The target was a bacterial polymerase nucleotidyl transferase domain-containing protein.

Target sequence: MLSSAPSGRFVLRVPPKLHGQLRRLALERGISLNALCVRLLGLGIDSGGNSEVDALEEYASWWSVARRHVEANAEQFLGAVLFGSASRGELRVDSDIDLLLVVAPQVSLHRDLYRQWDDFLAGNTLPHEVNAHFVHLPDTVEAAGSLWLEAATEGRLLTDRTGVVQRFFVRLRRAIAAGEFVRGVIHGQPYWRHAA

Starting minibinder sequence: MLTVDEFVELVDDQLREIDTGDLRNFTVRVRAPSGREYEVEVFPRKNRVRARLTDPDGRINLSVPPEVVRKVLRALLA

Predicted starting complex, target first:
């Protein structure tokens, strides 16, 4: 049996906005676009997909604002995960940004969290609406709901103060890869099935 | 034990209270038209309703916008 090594050449399609960001950053660093992309892809692989060191996140104006709220309330929040169309590079002008906000276990998932978020965002001008989805870290992978499963599949970890969110993602992603959770779609909405 | 119609009405009632009251998780038992029995946990939130449907064969997890939740739940509990 023979297997051939990959050529090292492939086509990557990126959103026009990201393409522009990459070009500007390459110019700033005095390197080619290709060299920059190779470095960023390598960094992403080396970090195990942990996006907290992903340099592209520092250019998102909405994240700089959201991060201030999360960091100012560090006793409330364990971490933040970007998911949805923005995490897939499919963000449209009128799209919302979906942000999973992982709250500490002692924090009640009360409407006051949403009001605090809305009040904070009202004080800022942002190009997209940023929808917060407040969740607790599940005790086990079997307890993971659909938001966690969607985030594990496509999400980008933006901050993880203690590392507990990343450790849970590692376990959850392994369970998904093992076939313990199967994704379906009904009326355009994802759902997740797993055996008891 | 609720029928699917009774369950959907309960969900609608809870969704009407999101803007005026506490966000409350609840669990009910539902019998589908097929005769199949589910334990259904519902987690209503501002922009999404999360739900977990459990029967002897397994579990379904979903997160849907409030405006489609009736349609999705009726389809899954058929």
């Amino acid at each position: 049996m023979l297997s051939s090594a990959p050529s090292g050449r492939f086509v990557l399609r990126v959103p026009p906005k990201l393409h522009g960001q990459l070009r500007r950053l390459a110019l700033e660093r005095g390197i080619s676009l290709n060299a920059l992309c190779v470095r960023l892809l390598g960094l992403g692989i080396d970090s195990g997909g942990n996006s907290e060191v992903d340099a592209l996140e520092e250019y998102a104006s909405w994240w700089s604002v959201a991060r201030r709220h999360v960091e100012a309330n560090a006793e409330q929040f364990l971490g933040a995960v970007l998911f949805g169309s923005a995490s897939r590079g499919e963000l449209r002008v009128d799209s919302d940004i979906d942000l999973l906000l992982v709250v500490a276990p002692q924090v009640s998932l009360h409407r006051d969290l949403y009001r605090q978020w809305d009040d904070f965002l009202a004080g800022n001008t942002l190009p997209h609406e940023v929808n917060a989805h407040f969740v607790h870290l599940p005790d086990t992978v079997e307890a993971a709901g659909s938001l966690w499963l969607e985030a594990a599949t496509e999400g980008r970890l933006l901050t993880d103060r203690t590392g507990v969110v990343q450790r849970f993602f590692v376990r959850l992603r392994r369970a998904i890869a093992a076939g313990e959770f199967v994704r379906g779609v009904i009326h355009g909405q994802p759902y997740w099935r797993h055996a008891a | 034990m609720l029928t699917v119609d009774e369950f959907v009405e309960l969900v609608d009632d809870q969704l009407r209270e999101i803007d005026t009251g506490d966000l409350r998780n609840f669990t009910v038992r539902v019998r589908a038209p097929s005769g199949r029995e589910y334990e259904v946990e519902v987690f209503p939130r501002k922009n999404r309703v999360r739900a977990r449907l459990t029967d002897p064969d397994g579990r379904i997890n979903l997160s849907v916008p409030p405006e489609v939740v009736r349609k999705v739940l009726r389809a899954l509990l058929a």

All structures and binding effects described here were predicted by computation, not measured in a laboratory.

The starting binder served as the reference for N47L, which replaced a loop asparagine that only grazed target Asn131. The modelled interaction became much weaker, and no reliable pose emerged. So marginal a contact did not explain the loss, although leucine may have suited the loop's shape poorly.

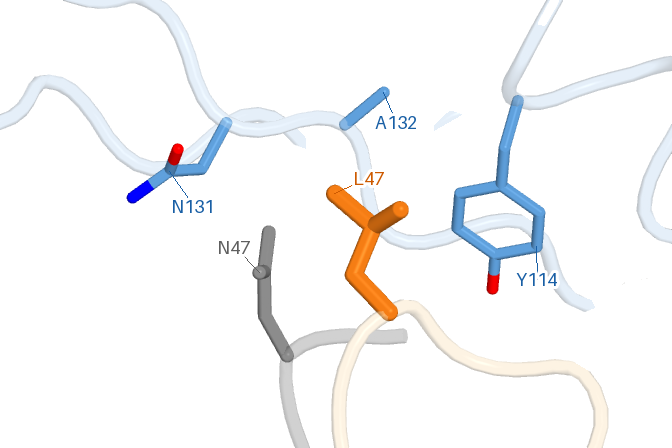
N47L laid onto the reference pose near target Tyr114, Asn131 and Ala132, with the old side chain gray, the new one orange and target residues blue. Here and below, any dashes link polar atoms that lie close in one sampled model; only those that persist from model to model count as bonds in the text.

R45K/I60L altered two strand residues: Arg45, which lay against target Tyr114, and Ile60, which rested on target Tyr191 and Arg193. Computed binding went down. Lys45 held no stable contact, Leu60 kept only Tyr191, and binder Lys46 lost its salt bridge to target Asp118. Either change could have loosened the fit.

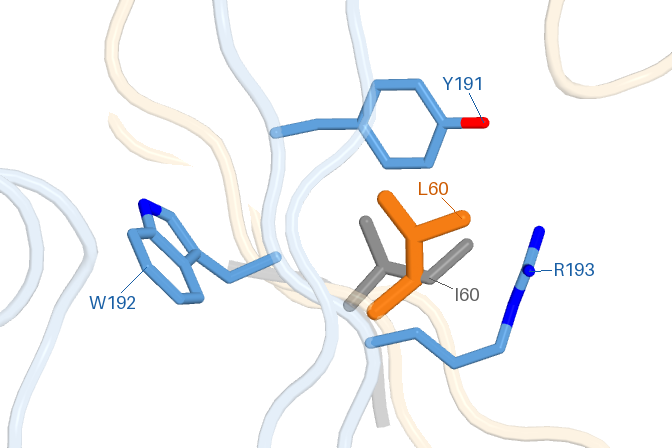
I60L beside target Tyr191, Trp192 and Arg193.

R59F replaced a fourth-strand arginine that hydrogen-bonded to the backbone of target Glu142 and paired backbone to backbone with His194. Computed binding was essentially unchanged, and the reference stayed. Phe59 kept the pairing and lay against target Glu142, Phe181 and His194, so aromatic packing may have offset the lost hydrogen bond.

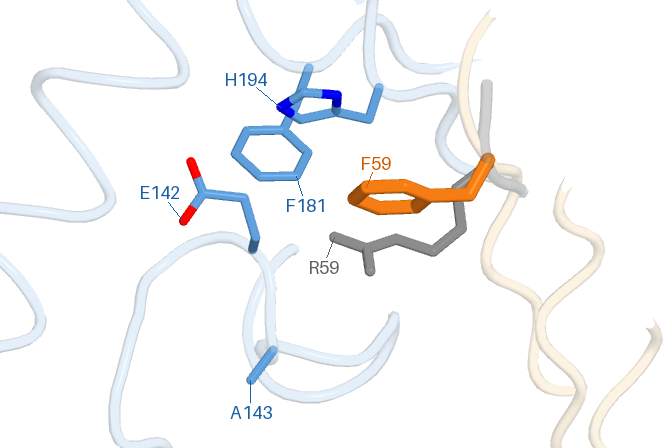
R59F among target Glu142, Ala143, Phe181 and His194.

P65G removed a loop proline that leaned on target Gln189. The calculation had no clear preference, and the change was not kept. Glycine made no lasting contact, suggesting that the proline's packing contributed little.

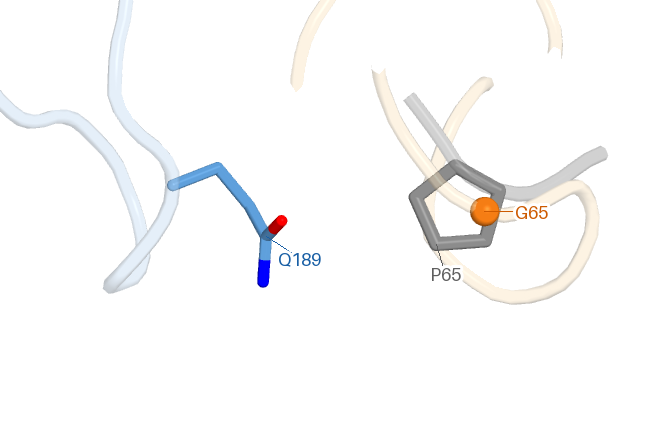
P65G next to target Gln189.

E9R/I18N changed the first helix, where Glu9 had no stable target contact and Ile18 just brushed target Arg111. This design was superior by the score and became the reference. Neither new residue engaged the target steadily, so the contacts did not explain the gain, and neither change could be credited alone.

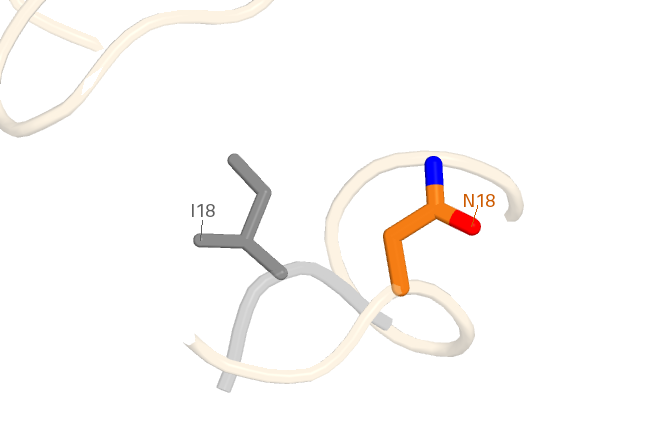
I18N with the old binder laid onto the new pose and no target residue close enough to draw.

In K46E/N61R, the original loop lysine had lain on target Tyr114 and formed a salt bridge with Asp118. The fourth-strand asparagine had touched target Gly145 and Ser146 while pairing with the Trp192 backbone. The combination was computed to be strongly unfavorable and gave no dependable pose. Glu46 may have repelled Asp118, and Arg61 may have crowded the paired strands, but the effects were not separated.

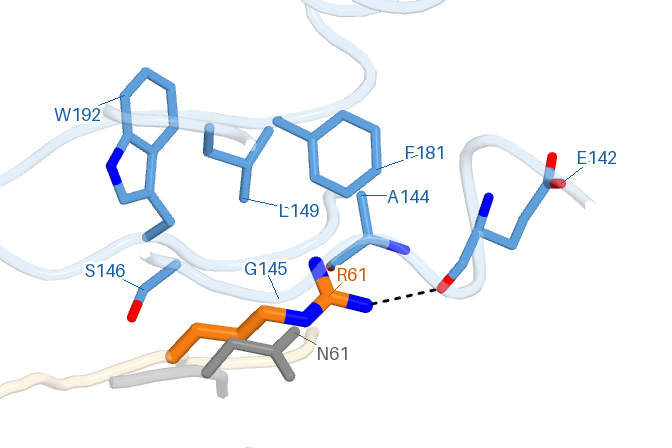
N61R amid target Glu142, Ala144, Gly145, Ser146, Leu149, Phe181 and Trp192.

G21Q added a side chain to a loop position at the fringe of target Arg111. The modelled interaction stayed about level, so glycine was retained. Gln21 only skimmed target Arg111 and Arg115, probably too lightly to matter.

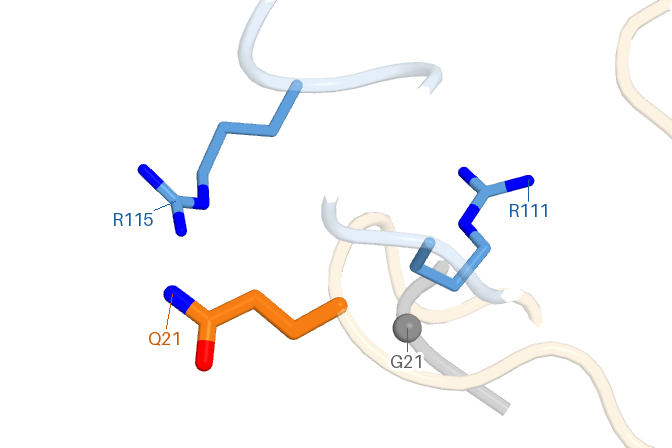
G21Q near target Arg111 and Arg115.

L23Y/G58V involved loop residue Leu23, seated against target Arg111 and Tyr114, and strand residue Gly58, in faint contact with target His194, Ala195 and Ala196. The calculation heavily disfavored this design and could not place it with confidence. Tyrosine may have been too large for its site, or valine may have hindered a backbone shape that glycine allowed.

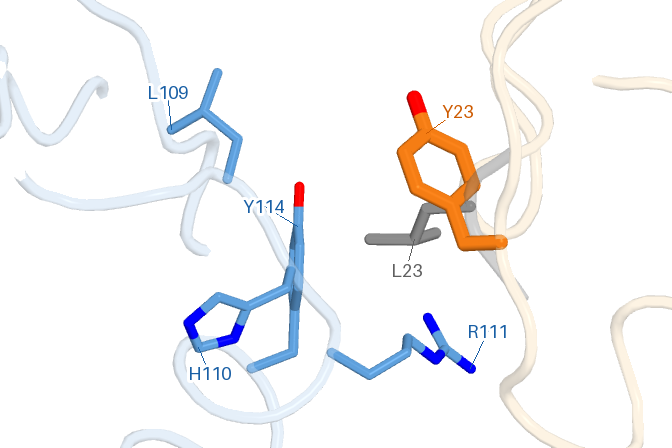
L23Y laid onto the reference pose by target Leu109, His110, Arg111 and Tyr114.

T20W/P65E replaced a first-helix threonine and the loop proline, which in this reference only brushed target Arg111 and Gln189, respectively. The score hardly moved, and neither change was adopted. Trp20 found no stable partner, while Glu65 made a backbone hydrogen bond with Gln189. Binder Arg50 gained packing on target Leu147, but Lys46 and Arg48 lost theirs on target Tyr114 and His133, so gains and losses may have cancelled.

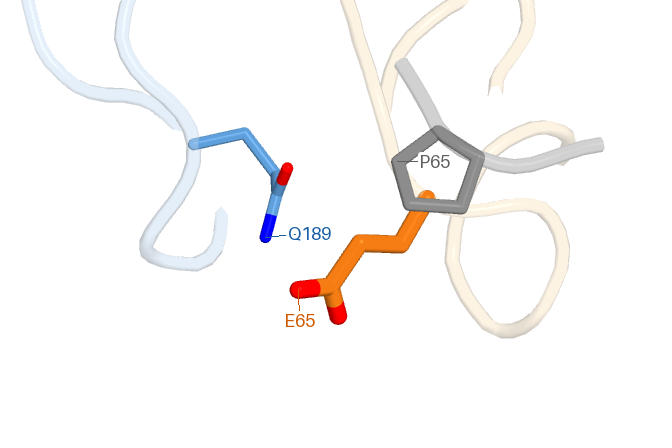
P65E alongside target Gln189.

P56Y/L62M changed a loop proline that barely reached target Ala196 and a fourth-strand leucine that lay on target Tyr191 and made a backbone hydrogen bond with Ser146. The modelled interaction got weaker. Met62 kept the hydrogen bond but left Tyr191, and Tyr56 made no stable contact. Branched leucine may have fitted the aromatic ring better, though losing the proline's rigidity could also have mattered.

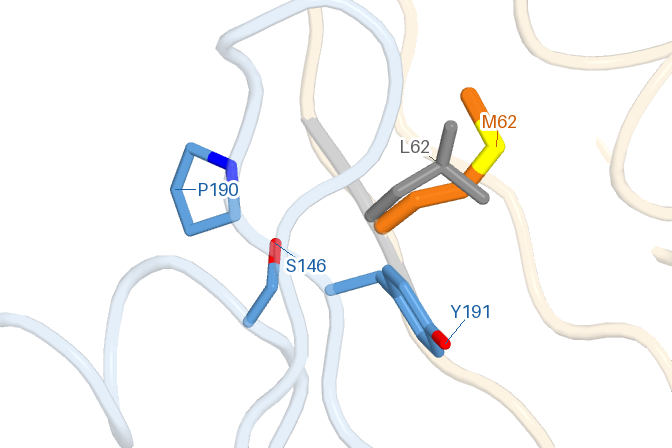
L62M with target Ser146, Pro190 and Tyr191.

R59E reversed the charge of the arginine bonded to the backbones of target Glu142 and His194. This design was inferior by the score. Glu59 kept only the His194 pairing, and binder Lys46 slipped off target Tyr114. Since phenylalanine had been tolerated, positive charge seemed dispensable. More likely, glutamate offered no compensating packing and placed a negative charge near Glu142.

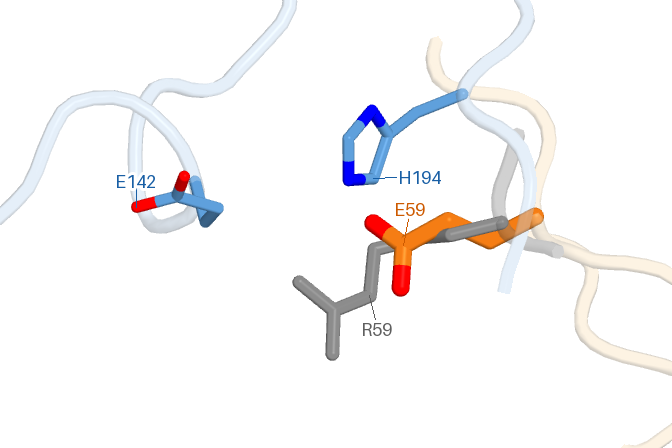
R59E facing target Glu142 and His194.

D19E/R45N altered Asp19, a first-helix residue without steady target contact, and Arg45, which by then only grazed target Tyr114. Computed binding went down. The new residues made much the same contacts as the old. Elsewhere, binder Asp22 gained a salt bridge to target Arg111, while Lys46 and Ser63 lost packing on target Tyr114 and Leu147. An indirect shift in fit may have been responsible.

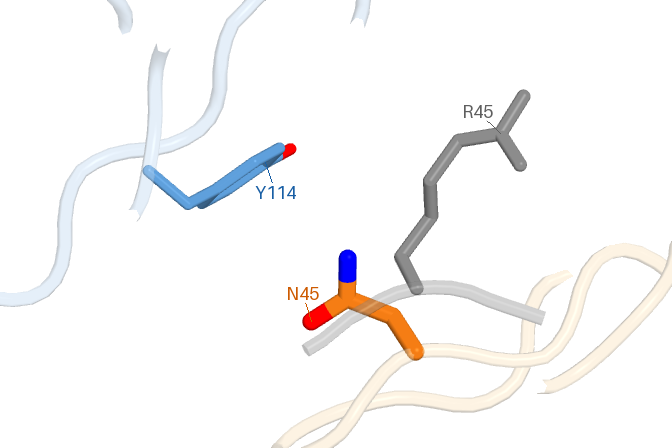
R45N close to target Tyr114.

R50K exchanged a third-strand arginine, in light contact with target Leu147, for another basic residue. The change was computed to be roughly neutral and was not carried forward. Lys50 had no stable contact, but there had apparently been little to lose.

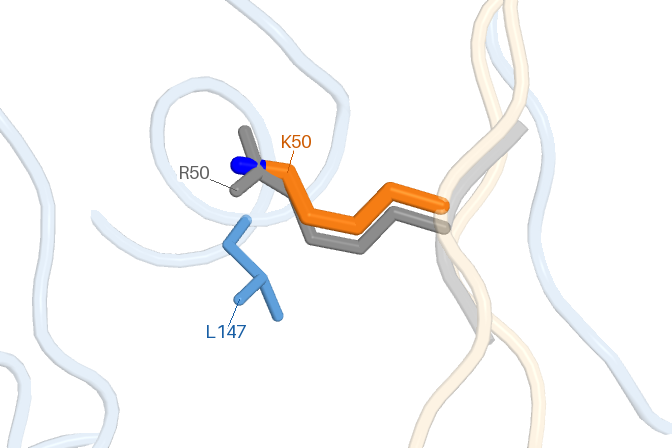
R50K in the vicinity of target Leu147.

L76K replaced a second-helix leucine nestled against target Ile186 and Tyr191. Computed binding fell sharply, and no trustworthy pose was found. Lysine probably removed a hydrophobic anchor and brought a charge to a nonpolar surface.

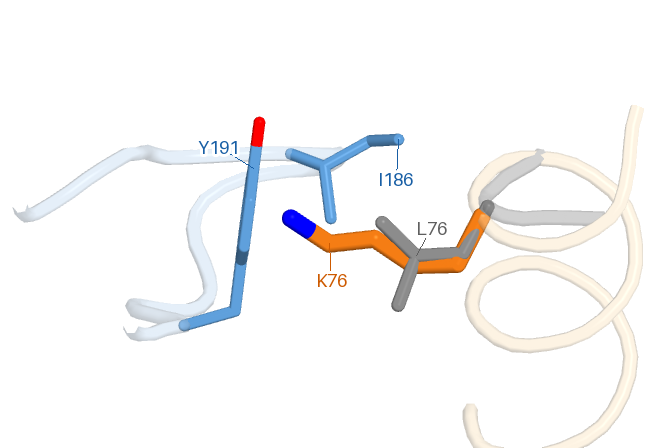
L76K laid onto the reference pose against target Ile186 and Tyr191.

A75N changed the neighboring alanine, which also rested on target Ile186. The calculation disfavored it. Asn75 kept that contact and added a hydrogen bond to target His187, which may not have repaid the cost of burying a polar group or giving up a good helix former.

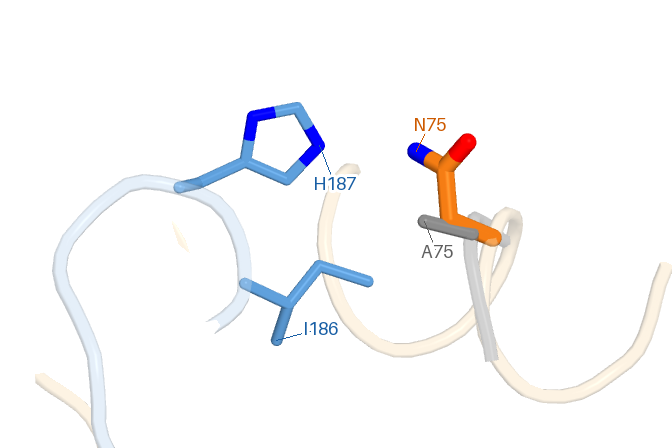
A75N beside target Ile186 and His187.

K46L replaced the loop lysine that engaged target Tyr114 and Asp118. The modelled interaction weakened. Leu46 still lay on Tyr114 but could not form the salt bridge, suggesting that the positive charge mattered, consistent with the earlier design containing Glu46.

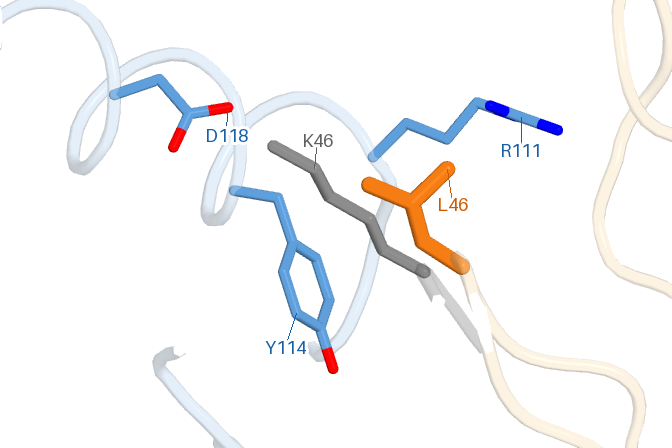
K46L with target Arg111, Tyr114 and Asp118.

N61T changed the fourth-strand asparagine that touched target Gly145 and Ser146 and paired with Trp192. The modelled interaction got stronger, and this design became the reference. Thr61 kept the Gly145 contact and the pairing, and added a hydrogen bond to the Ser146 backbone. Binder Arg50 also gained a hydrogen bond to the backbone of target Phe134 and packing on Leu147. Threonine's compact hydroxyl-bearing side chain and preference for strands probably suited this site.

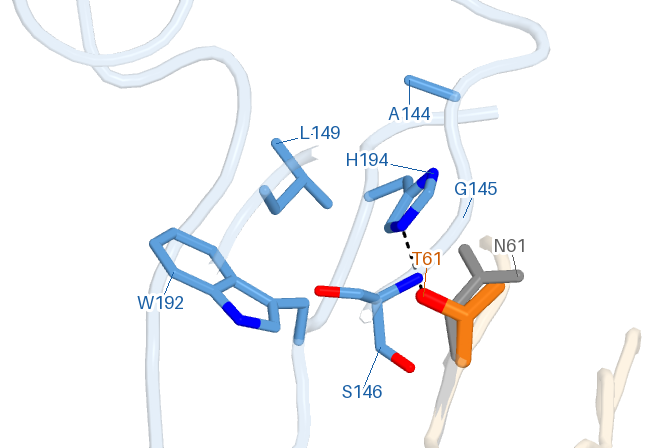
N61T among target Ala144, Gly145, Ser146, Leu149, Trp192 and His194.

The best design overall carried E9R/I18N/N61T. It was far superior to the start by the score, and its interface was predicted with confidence.

Final sequence: MLTVDEFVRLVDDQLRENDTGDLRNFTVRVRAPSGREYEVEVFPRKNRVRARLTDPDGRITLSVPPEVVRKVLRALLA

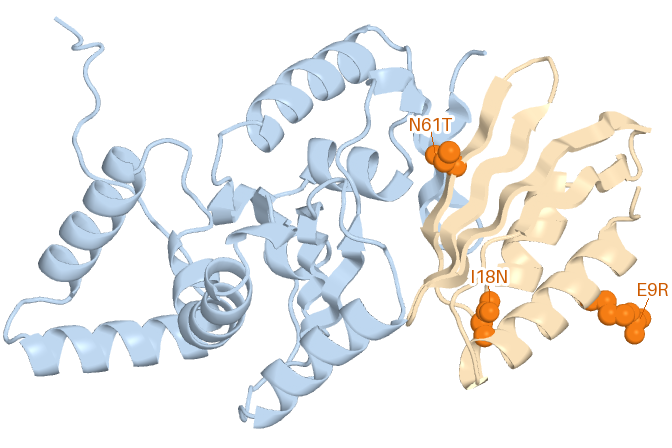
The whole final complex, with the target pale blue, the binder pale orange and side chains differing from the start as orange spheres.

The predictions favored a binder whose strand at positions 59 to 63 hydrogen-bonded to target Ser146, Trp192 and His194. Along it, they favored arginine or phenylalanine at 59 and small, polar threonine at 61. Branched, nonpolar Ile60 and Leu62 covered target Tyr191, although each was changed only as part of a pair.

On one side of this strand, the calculation favored hydrophobic Leu76 and small Ala75 against target Ile186. On the other, it favored positively charged Lys46 at target Asp118 and Tyr114, with Leu23 packing nearby, and Asn47 left in place. Binder positions 21, 50 and 65 tolerated the changes tried, while Arg9 and Asn18 helped as a pair without steady target contact. The predictions argued against an acidic residue at 59, loss of the charge at 46, leucine at 47, and polar or charged side chains at 75 and 76. Less certainly, they also argued against added bulk at 23, 58 and 61 and against replacing Arg45.